# A nanobody interface with a putative DsbA family dithiol-disulfide isomerase

Target, a putative DsbA family dithiol-disulfide isomerase from Sphingobacteriaceae: MKSTHCGEINSERSKTDRVEIVYYTDPLCCWSWALGPEWKKLLEEFNEKISWRYCLGGMIQDWDHYDDPLNTISRPAQMGPLWMEAMHRSGRKIHYNIWMEDPPASSYPACIAVKSAEMQSSRAGTLYFEALQEAVMCKGRNIAKPEILMEVAKDLAAKNPGLLSLTDFSRDLRGEKSRAAFRDDLKDVRYKRIGRFPTLTITKPGETGIILTGYRHHEILRKAFLRIAESDQGG

Starting nanobody (VHH), 116 residues: QVQLVESGGGLVRTGGSLRLSCAASGSTFNIFNVKWYRQAPGLQREWIATIYIDGDIDYASSVEGRFTGSRENEETVYLYLNNLEPEDTAVYYCEVWDPFDMEYYWGQGTQVTVSS

The predicted pose of the binder on its target:
């Protein structure tokens, strides 16, 4: 499966035949981690009919201004119970103790790192995002720290020859281009009024679509996808 | 090193206006959200506005409708102070947080004095 990065260098298929999905997410979002298997099932079933990309939400800029009154979260320690709930509902391993042991101060560094990988290819961006999720959710690694972001990149590159230039990644991690790419994602989030992660927007080019928010089982994702994919194609 | 410089303060009469600016200096720095604060003598710093990286702006209720922010470019933002009152007298600061340095960057401030 492939997604087009930042403009769409294309596949051999017509883009007017594909459903476009923007996946609004963040490497520190436990519900996006929970959604992972359901999302992959959708991609496996309909991969040739989907054109998709991440949009990184910057869920936690800093804790001075973070407030989630629906979950009663305004401090890092309060995130643990939410991560425990995501673990129980999804059955996925989640290292919720990080919020007491070494709480991430921001999701911005991880988001910028994903953009740095994505600048090299959509596949590099996707695999790096998934590696960051595993690092924090499974291994309790603090992906707000630049040294951890580099360690994840080094491991990913070693396991996937040719995927990721560590020299380019390291330069872009501190550079203006990756920050500008992330800024564009933040503008998209605000323009679309995305208030929760994960969120999927499911559209056909030039048409109104569907917005799905939160953790959903594959059956719901499939229904939403088919409603858009099959609309107006013959009645 | 990133340095923030506030400017544009001064002495004005009640009802007057000023334009404050917050500029970053340093290579390859891209300013994320910028927060404006003020501190009157003997008081704690008061948040007054956040100018987001996408250009959206939140204001404190004490200044909404009178103060207007804008983002000039990647390195400069403005805060327009209108209909100034003596209680607006303060040193005005801007703040930017750099997520990789894990540091808040503050300028030295610019004095605004509103006379009766």
């Amino acid at each position: 499966m492939k997604s087009t990065h930042c403009g769409e260098i294309n596949s051999e298929r017509s883009k007017t035949d594909r459903v476009e999905i923007v996946y609004y997410t963040d490497p520190l979002c436990c519900w996006s981690w929970a959604l992972g298997p359901e999302w992959k099932k959708l991609l496996e079933e309909f991969n040739e009919k989907i054109s998709w990309r991440y949009c990184l939400g910057g869920m936690i800029q800093d804790w001075d201004h973070y407030d989630d009154p629906l979950n009663t979260i305004s401090r890092p320690a309060q995130m643990g119970p939410l991560w425990m709930e995501a673990m129980h509902r999804s059955g996925r391993k989640i290292h919720y103790n990080i919020w007491m042991e070494d709480p991430p101060a921001s999701s911005y560094p991880a988001c910028i790192a994903v953009k740095s990988a994505e600048m090299q290819s959509s596949r590099a961006g996707t695999l790096y995002f998934e590696a960051l999720q595993e690092a924090v959710m499974c291994k309790g690694r603090n992906i707000a720290k630049p040294e951890i972001l580099m360690e994840v990149a080094k491991d990913l590159a070693a396991k996937n020859p040719g995927l990721l230039s560590l020299t380019d990644f390291s330069r872009d991690l501190r550079g203006e281009k990756s920050r500008a790419a992330f800024r564009d994602d933040l503008k998209d989030v605000r323009y679309k009024r995305i208030g929760r992660f994960p969120t999927l927007t499911i559209t056909k080019p030039g048409e109104t679509g569907i917005i799905l928010t939160g953790y959903r089982h594959h059956e719901i994702l499939r229904k939403a996808f088919l409603r858009i994919a099959e609309s107006d194609q013959g009645g | 090193q990133v340095q923030l410089v506030e400017s544009g303060g001064g002495l004005v009469r009640t009802g007057g206006s000023l334009r404050l600016s917050c500029a970053a200096s340093g290579s390859t720095f891209n300013i994320f959200n910028v927060k404006w604060y003020r501190q009157a003598p003997g008081l704690q710093r008061e948040w007054i506005a956040t100018i987001y990286i996408d250009g959206d702006i939140d204001y404190a209720s004490s200044v909404e409708g009178r103060f207007t922010g804008s983002r000039e470019n990647e390195e400069t933002v403005y805060l327009y102070l209108n209909n100034l009152e003596p209680e607006d007298t303060a040193v005005y600061y801007c703040e930017v947080w750099d997520p990789f340095d894990m540091e808040y960057y503050w300028g030295q401030g610019t004095q605004v004095t509103v006379s009766s």

The target site combined a helical face, bearing Tyr108, Pro109, Leu173, Leu186 and several arginines, with loops carrying Gln61, Asp62, His65 and Ser106. All three of the binder's complementarity-determining regions (CDRs) touched the target. Residues are numbered sequentially along each chain, without an antibody numbering scheme. Every structure and outcome described here was computed, and none was measured. Each trial was compared with the baseline, the best design up to that point.

## Loop contacts across the helical face

In trial 1, Asp54Asn compromised the predicted affinity. Asp54, in CDR2, had lain against the target's Arg190 and formed a salt bridge with it, whereas the variant could not be placed reliably. Asparagine has a similar shape but no charge, suggesting that the ion pair helped to hold the starting design.

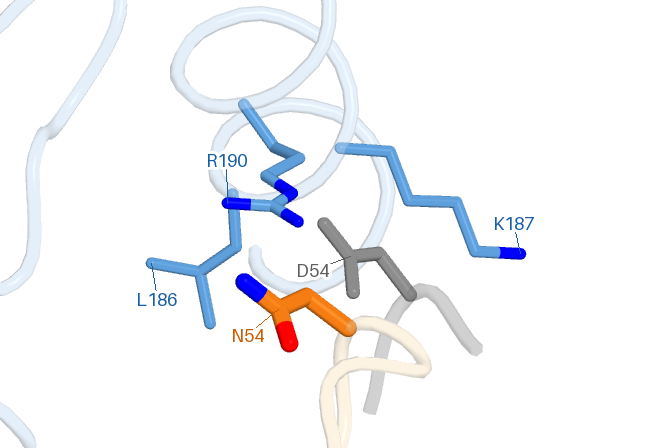
Asp54Asn near the target's Leu186, Lys187 and Arg190, with the old side chain in gray, the new one in orange and target residues in blue. These views use one predicted model apiece and draw its polar contacts as dashes; the description keeps to bonds found in a majority of the models.

The Asn30Glu/Trp97Ser variant of trial 2 was expected to bind less tightly than the baseline. Asn30, in CDR1, had only grazed the target helix around Arg179 and Arg183, while Trp97, in CDR3, had covered the target's Gln61, Asp62 and Ser106. No dependable pose emerged. Losing the broad indole ring was a plausible cause, although the changes were not separated.

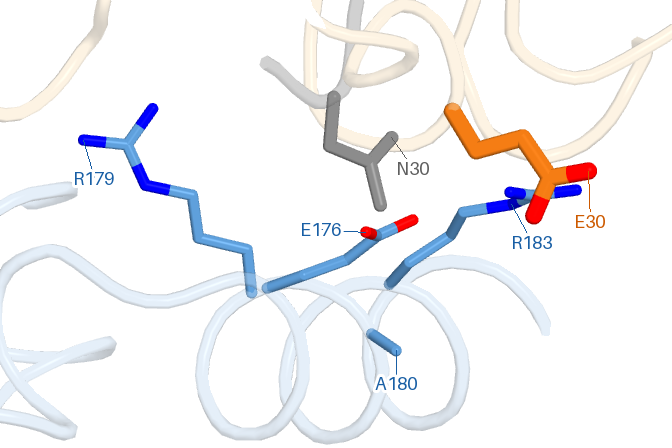
Asn30Glu, laid onto the earlier design's pose, near the target's Glu176, Arg179, Ala180 and Arg183.

Phe32Arg/Tyr52Gly/Pro99Leu, in trial 3, impaired modelled binding. Phe32 of CDR1 had rested on the target's Tyr108, Ile112, Arg179 and Phe182, Tyr52 of CDR2 on Arg190, and Pro99 of CDR3 on Tyr108 and Pro109. The variant's position was uncertain. A positive charge beside Arg179, a missing aromatic ring or a looser CDR3 could each have contributed.

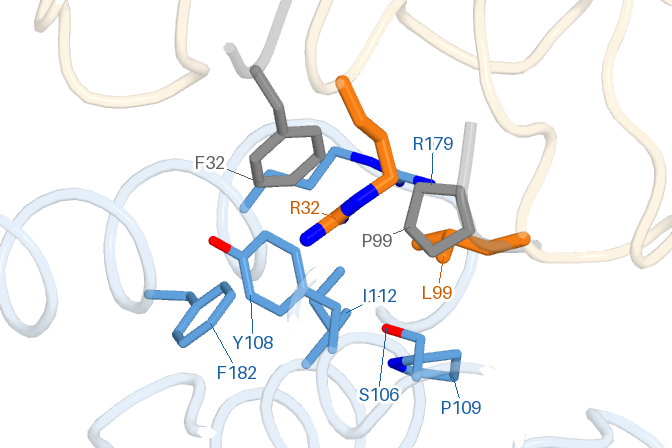
Pro99Leu and Phe32Arg with the target's Ser106, Tyr108, Pro109, Ile112, Arg179 and Phe182.

Introduced in trial 4, Phe100Val lowered the computed affinity. The CDR3 phenyl ring had occupied a largely nonpolar patch formed by the target's Pro109, Ile112, Pro146 and Leu173 and edged by Arg174 and Arg179. Valine gave no reliable pose and was probably too short to span this patch.

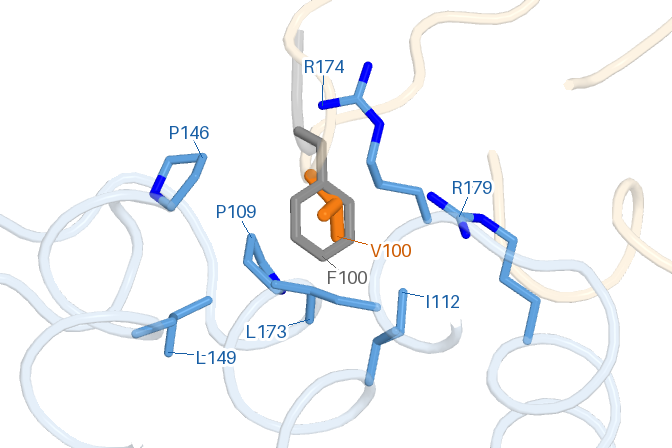
Phe100Val among the target's Pro109, Ile112, Pro146, Leu173, Arg174 and Arg179.

## CDR2 and the neighbouring loops

The Tyr52Leu/Tyr104Arg variant of trial 5 was predicted to bind more tightly and became the baseline. Tyr52 had packed against the target's Arg190, whereas leucine merely brushed Gln61. In CDR3, Tyr104 had hydrogen-bonded to the target's Asp64, which arginine only skimmed. Arginine might have suited that acidic neighbour, but the contacts did not explain the gain.

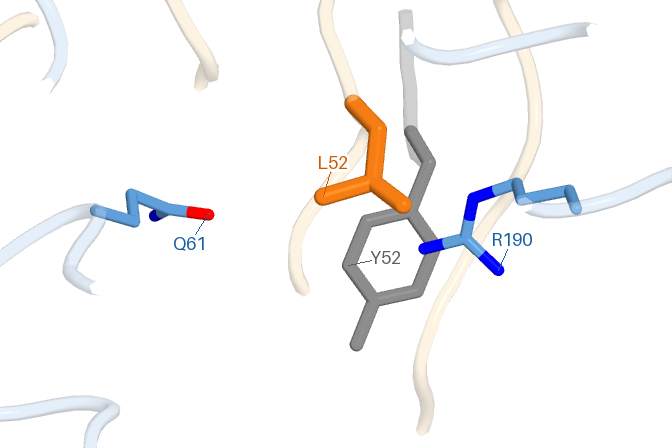
Tyr52Leu with the target's Gln61 and Arg190.

Swapped in at trial 6, Phe32Tyr/Ile53Val/Asp56Ser boosted predicted binding and was carried forward. All three positions lost contact: Phe32 had packed on the target's Tyr108 and Ile112, Ile53 on Arg183 and Leu186, and Asp56 had formed a salt bridge with Arg190. Tyr32 and Val53 touched the target only lightly, and Ser56 made no consistent contact.

Elsewhere, the binder's Asn33 gained a hydrogen bond to the target's Asp62 and Leu52 settled on His65, while Lys35 lost its salt bridge to Asp62. The benefit may have come from reseating the loops, and could not be assigned to one change.

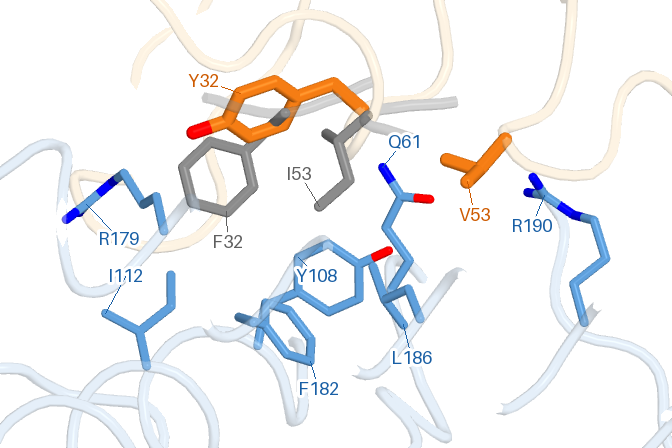
Phe32Tyr and Ile53Val with the target's Gln61, Tyr108, Ile112, Arg179, Leu186 and Arg190.

## Around Tyr108, Arg183 and Pro109

In trial 7, Ile31Tyr reduced the modelled affinity. This CDR1 position kept its backbone hydrogen bond to the target's Tyr108 and its packing on Arg183 and Leu186, but no longer packed on Tyr108 or Arg179. The binder's Trp47 gained contact with His65, while the Asn33 bond to Asp62 and the Met102 contact with Ala105 disappeared. A compact, branched side chain apparently fitted better than a long aromatic one.

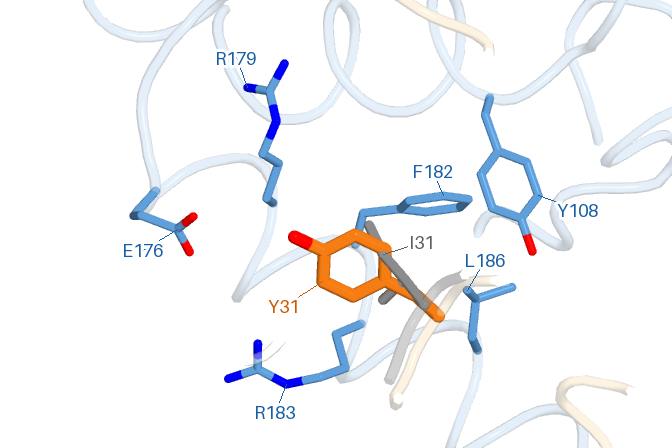
Ile31Tyr among the target's Tyr108, Arg179, Phe182, Arg183 and Leu186.

The Phe100Trp variant of trial 8 was expected to bind less tightly than the baseline. Tryptophan retained the target's Pro109, Pro146 and Leu173 and reached Leu149, but gave up Arg174; the binder's Trp97 also gained contact with Ser106. Together with the valine result, this suggested a patch matched to the size of a phenyl ring.

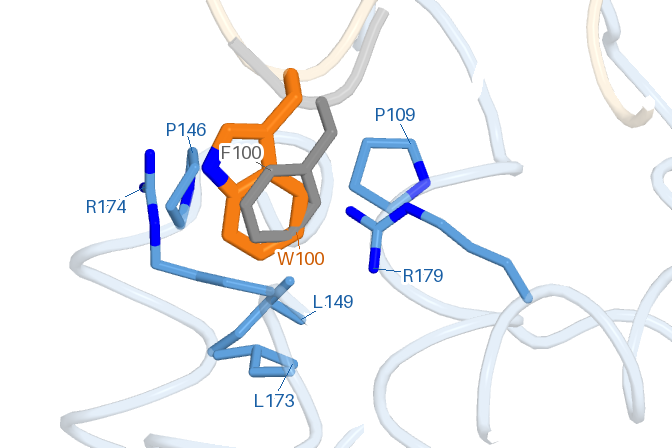
Phe100Trp among the target's Pro109, Pro146, Leu149, Leu173 and Arg174.

Asn33Ser/Val53Ala, in trial 9, weakened computed binding. Asn33 of CDR1 had hydrogen-bonded to the target's Gln61 and Asp62, and the shorter serine held neither. Ala53 packed on Tyr108, which valine had only grazed. Despite some added CDR3 packing, the binder's Ile31 lost its hold on Tyr108 and Leu186, and framework Glu74 lost a salt bridge to Lys187. Either change could have shifted the binder.

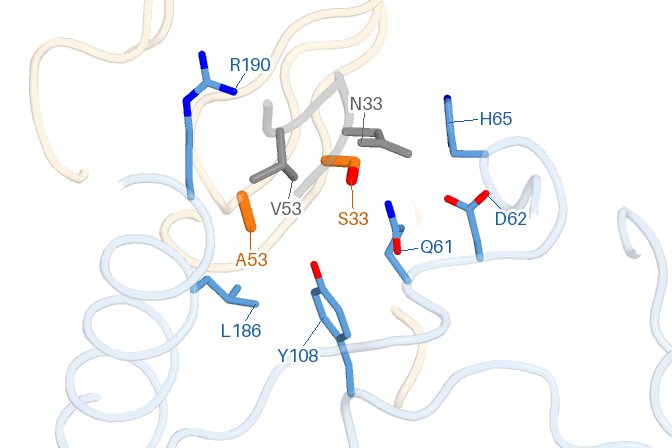
Val53Ala and Asn33Ser with the target's Gln61, Asp62, His65, Tyr108, Leu186 and Arg190.

Introduced in trial 10, Asn30Ile/Phe100Pro severely compromised the predicted affinity. Asn30 had lain against the target's Arg183, and Phe100 had filled the patch between Pro109 and Leu173. The variant found no convincing placement. Proline removes the aromatic ring and constrains the backbone, making it a likely contributor, although Asn30Ile was not tested alone.

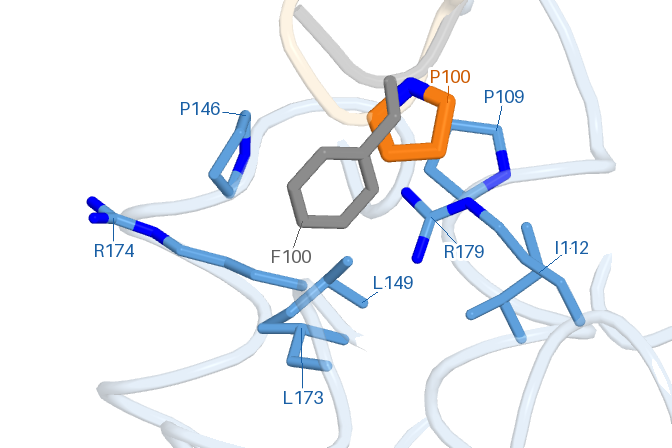
Phe100Pro among the target's Pro109, Ile112, Pro146, Leu149 and Leu173.

The Asn30Gly variant of trial 11 was predicted to bind more tightly and became the baseline. Where asparagine had packed on the target's Arg183, glycine only skirted Arg183, Leu186 and Arg190. The binder's Ile31 now reached Phe182 and Glu74 packed on Arg183, although Asn33 lost its bond to Asp62. Removing the side chain may have let neighbouring residues settle closer to the helix.

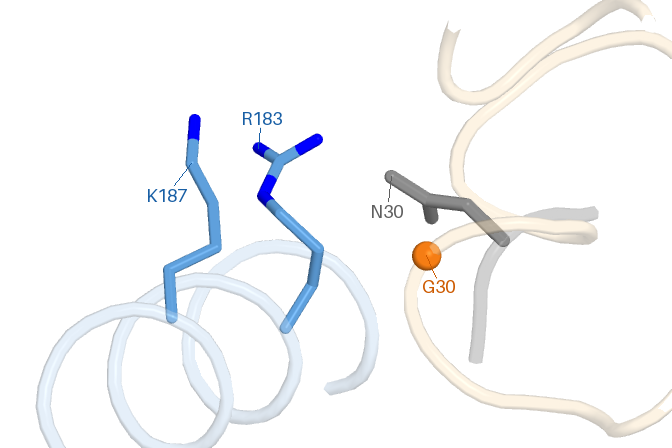
Asn30Gly beside the target's Arg183 and Lys187.

## Around Ser106 and His65

Pro99Phe, in trial 12, greatly impaired modelled binding. Proline had rested on the target's Ser106 and Tyr108, whereas phenylalanine lay on Tyr108, Pro109 and Ile112. In CDR1, Ser27 lost its backbone hydrogen bond to Glu176 and its packing on Arg183, and Ile31 lost its backbone bond to Tyr108. The larger ring seemed to gain local contact at the expense of the adjacent loop.

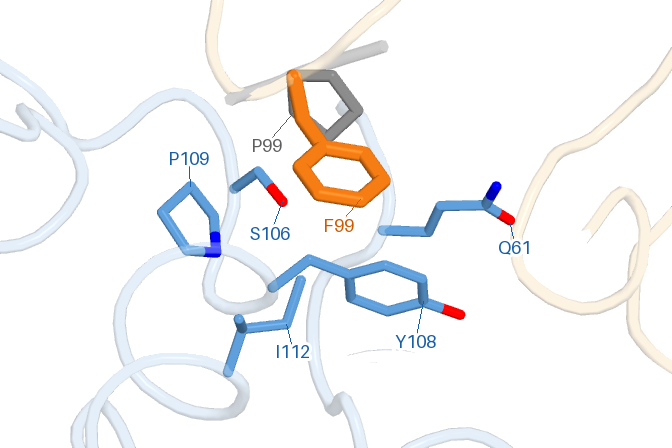
Pro99Phe with the target's Ser106, Tyr108, Pro109 and Ile112.

In trial 13, Thr50Leu/Pro99Ser lowered the computed affinity. Leucine preserved the packing of CDR2 on the target's His65 but could not supply threonine's hydrogen bond. Ser99 replaced proline's packing on Ser106 and Tyr108 with a hydrogen bond to Ser106, and the binder's Phe100 gained Ile112. The lost hydroxyl, the lost proline rigidity or both may have been responsible.

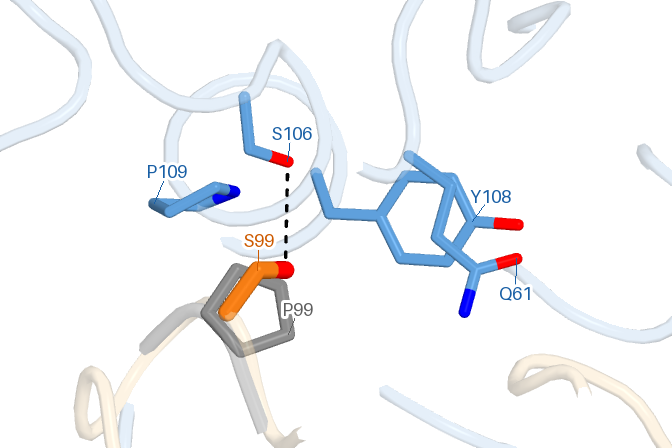
Pro99Ser with the target's Gln61, Ser106, Tyr108 and Pro109.

The Tyr32Trp/Val53Ile/Asp58Lys variant of trial 14 was expected to bind less tightly. Trp32 packed on the target's Tyr108 as tyrosine had, and Lys58, in CDR2, pressed on His65, which aspartate had only brushed. However, Ile53 lacked the backbone hydrogen bond to Arg190 that Val53 made in this baseline. The binder's Ser27 also lost Arg183, and Ile31 lost Phe182 and its bond to Tyr108. The added bulk may have displaced CDR1.

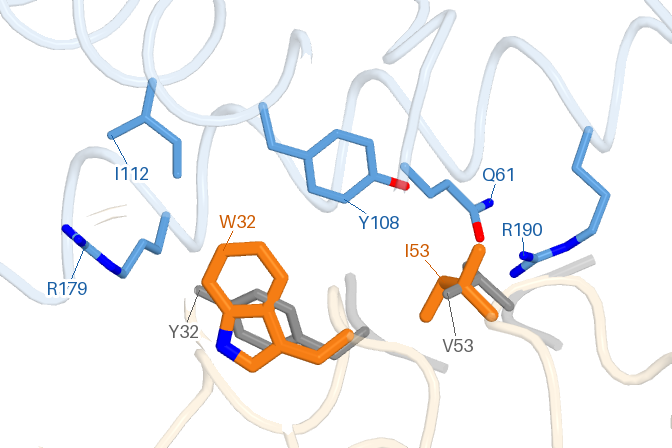
Val53Ile and Tyr32Trp with the target's Gln61, Tyr108, Ile112, Arg179 and Arg190.

Swapped in at trial 15, Asp58Leu left predicted binding essentially unaltered and was not retained. Both side chains made only glancing contact with the target's His65, consistent with a peripheral position whose negative charge mattered little.

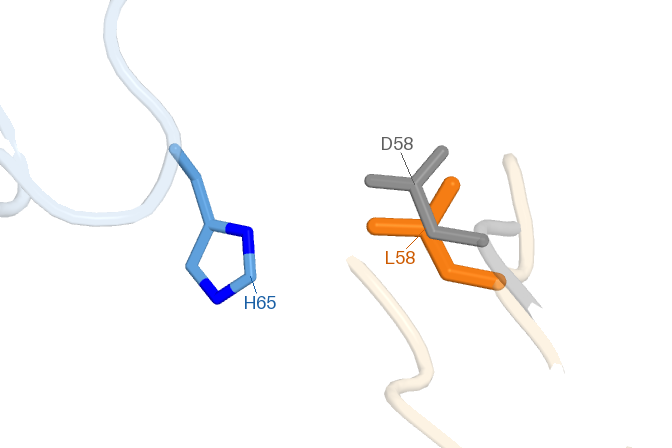
Asp58Leu beside the target's His65.

Introduced in trial 16, Asn33Thr/Thr50Gln/Phe100His sharply reduced the modelled affinity. Asn33 had hydrogen-bonded to the target's Gln61, Thr50 to His65, and Phe100 had covered the nonpolar patch at Pro109. No reliable pose remained. Histidine's polarity probably suited that patch poorly, but disturbing both polar contacts could have mattered as much.

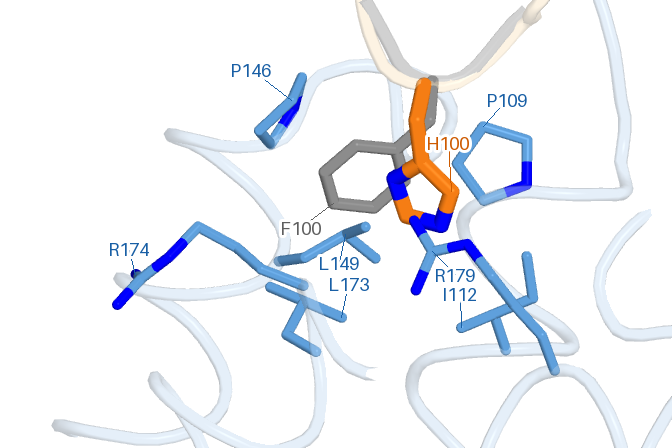
Phe100His among the target's Pro109, Ile112, Pro146, Leu149 and Leu173.

## The complex and the target's preferences

The best design was that of trial 11, carrying Asn30Gly/Phe32Tyr/Tyr52Leu/Ile53Val/Asp56Ser/Tyr104Arg. Its interface was modelled with confidence, and its predicted binding was far better than that of the starting nanobody.

Final sequence: QVQLVESGGGLVRTGGSLRLSCAASGSTFGIYNVKWYRQAPGLQREWIATILVDGSIDYASSVEGRFTGSRENEETVYLYLNNLEPEDTAVYYCEVWDPFDMERYWGQGTQVTVSS

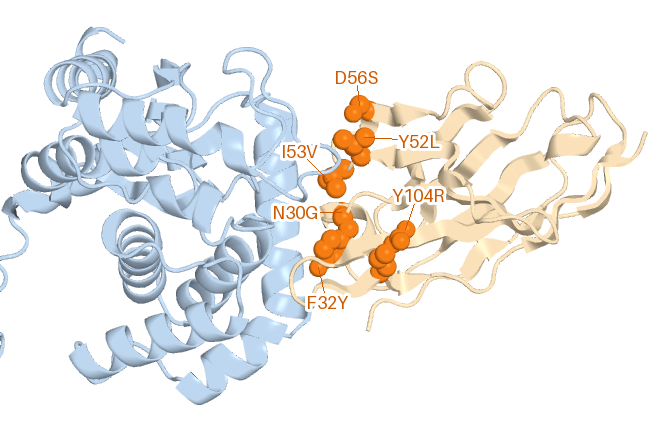
The final complex, with the target in pale blue, the binder in pale orange and side chains that differ from the start as orange spheres.

The predictions favored closely fitted nonpolar residues in the binder: Phe100 on the target's Pro109, Pro146 and Leu173, Pro99 against Ser106 and Tyr108, and Ile31 along the helix from Arg179 to Leu186. Glycine at position 30 appeared to help seat CDR1. Tyr32, Leu52 and Val53 belonged to favored combinations, without individual credit.

Around these, the models retained polar partners: the binder's Asn33 for the target's Gln61, Thr50 for His65, Ser27 for Glu176, Lys35 for Asp64, and Glu74 for Arg183 and Lys187. Trp97 covered Asp62, and the starting design preferred an acid at position 54, near Arg190. The predictions argued against large aromatics at positions 31 and 99, against shrinking or enlarging Phe100, and against changes that added local contact while loosening the backbone hydrogen bonds of CDR1.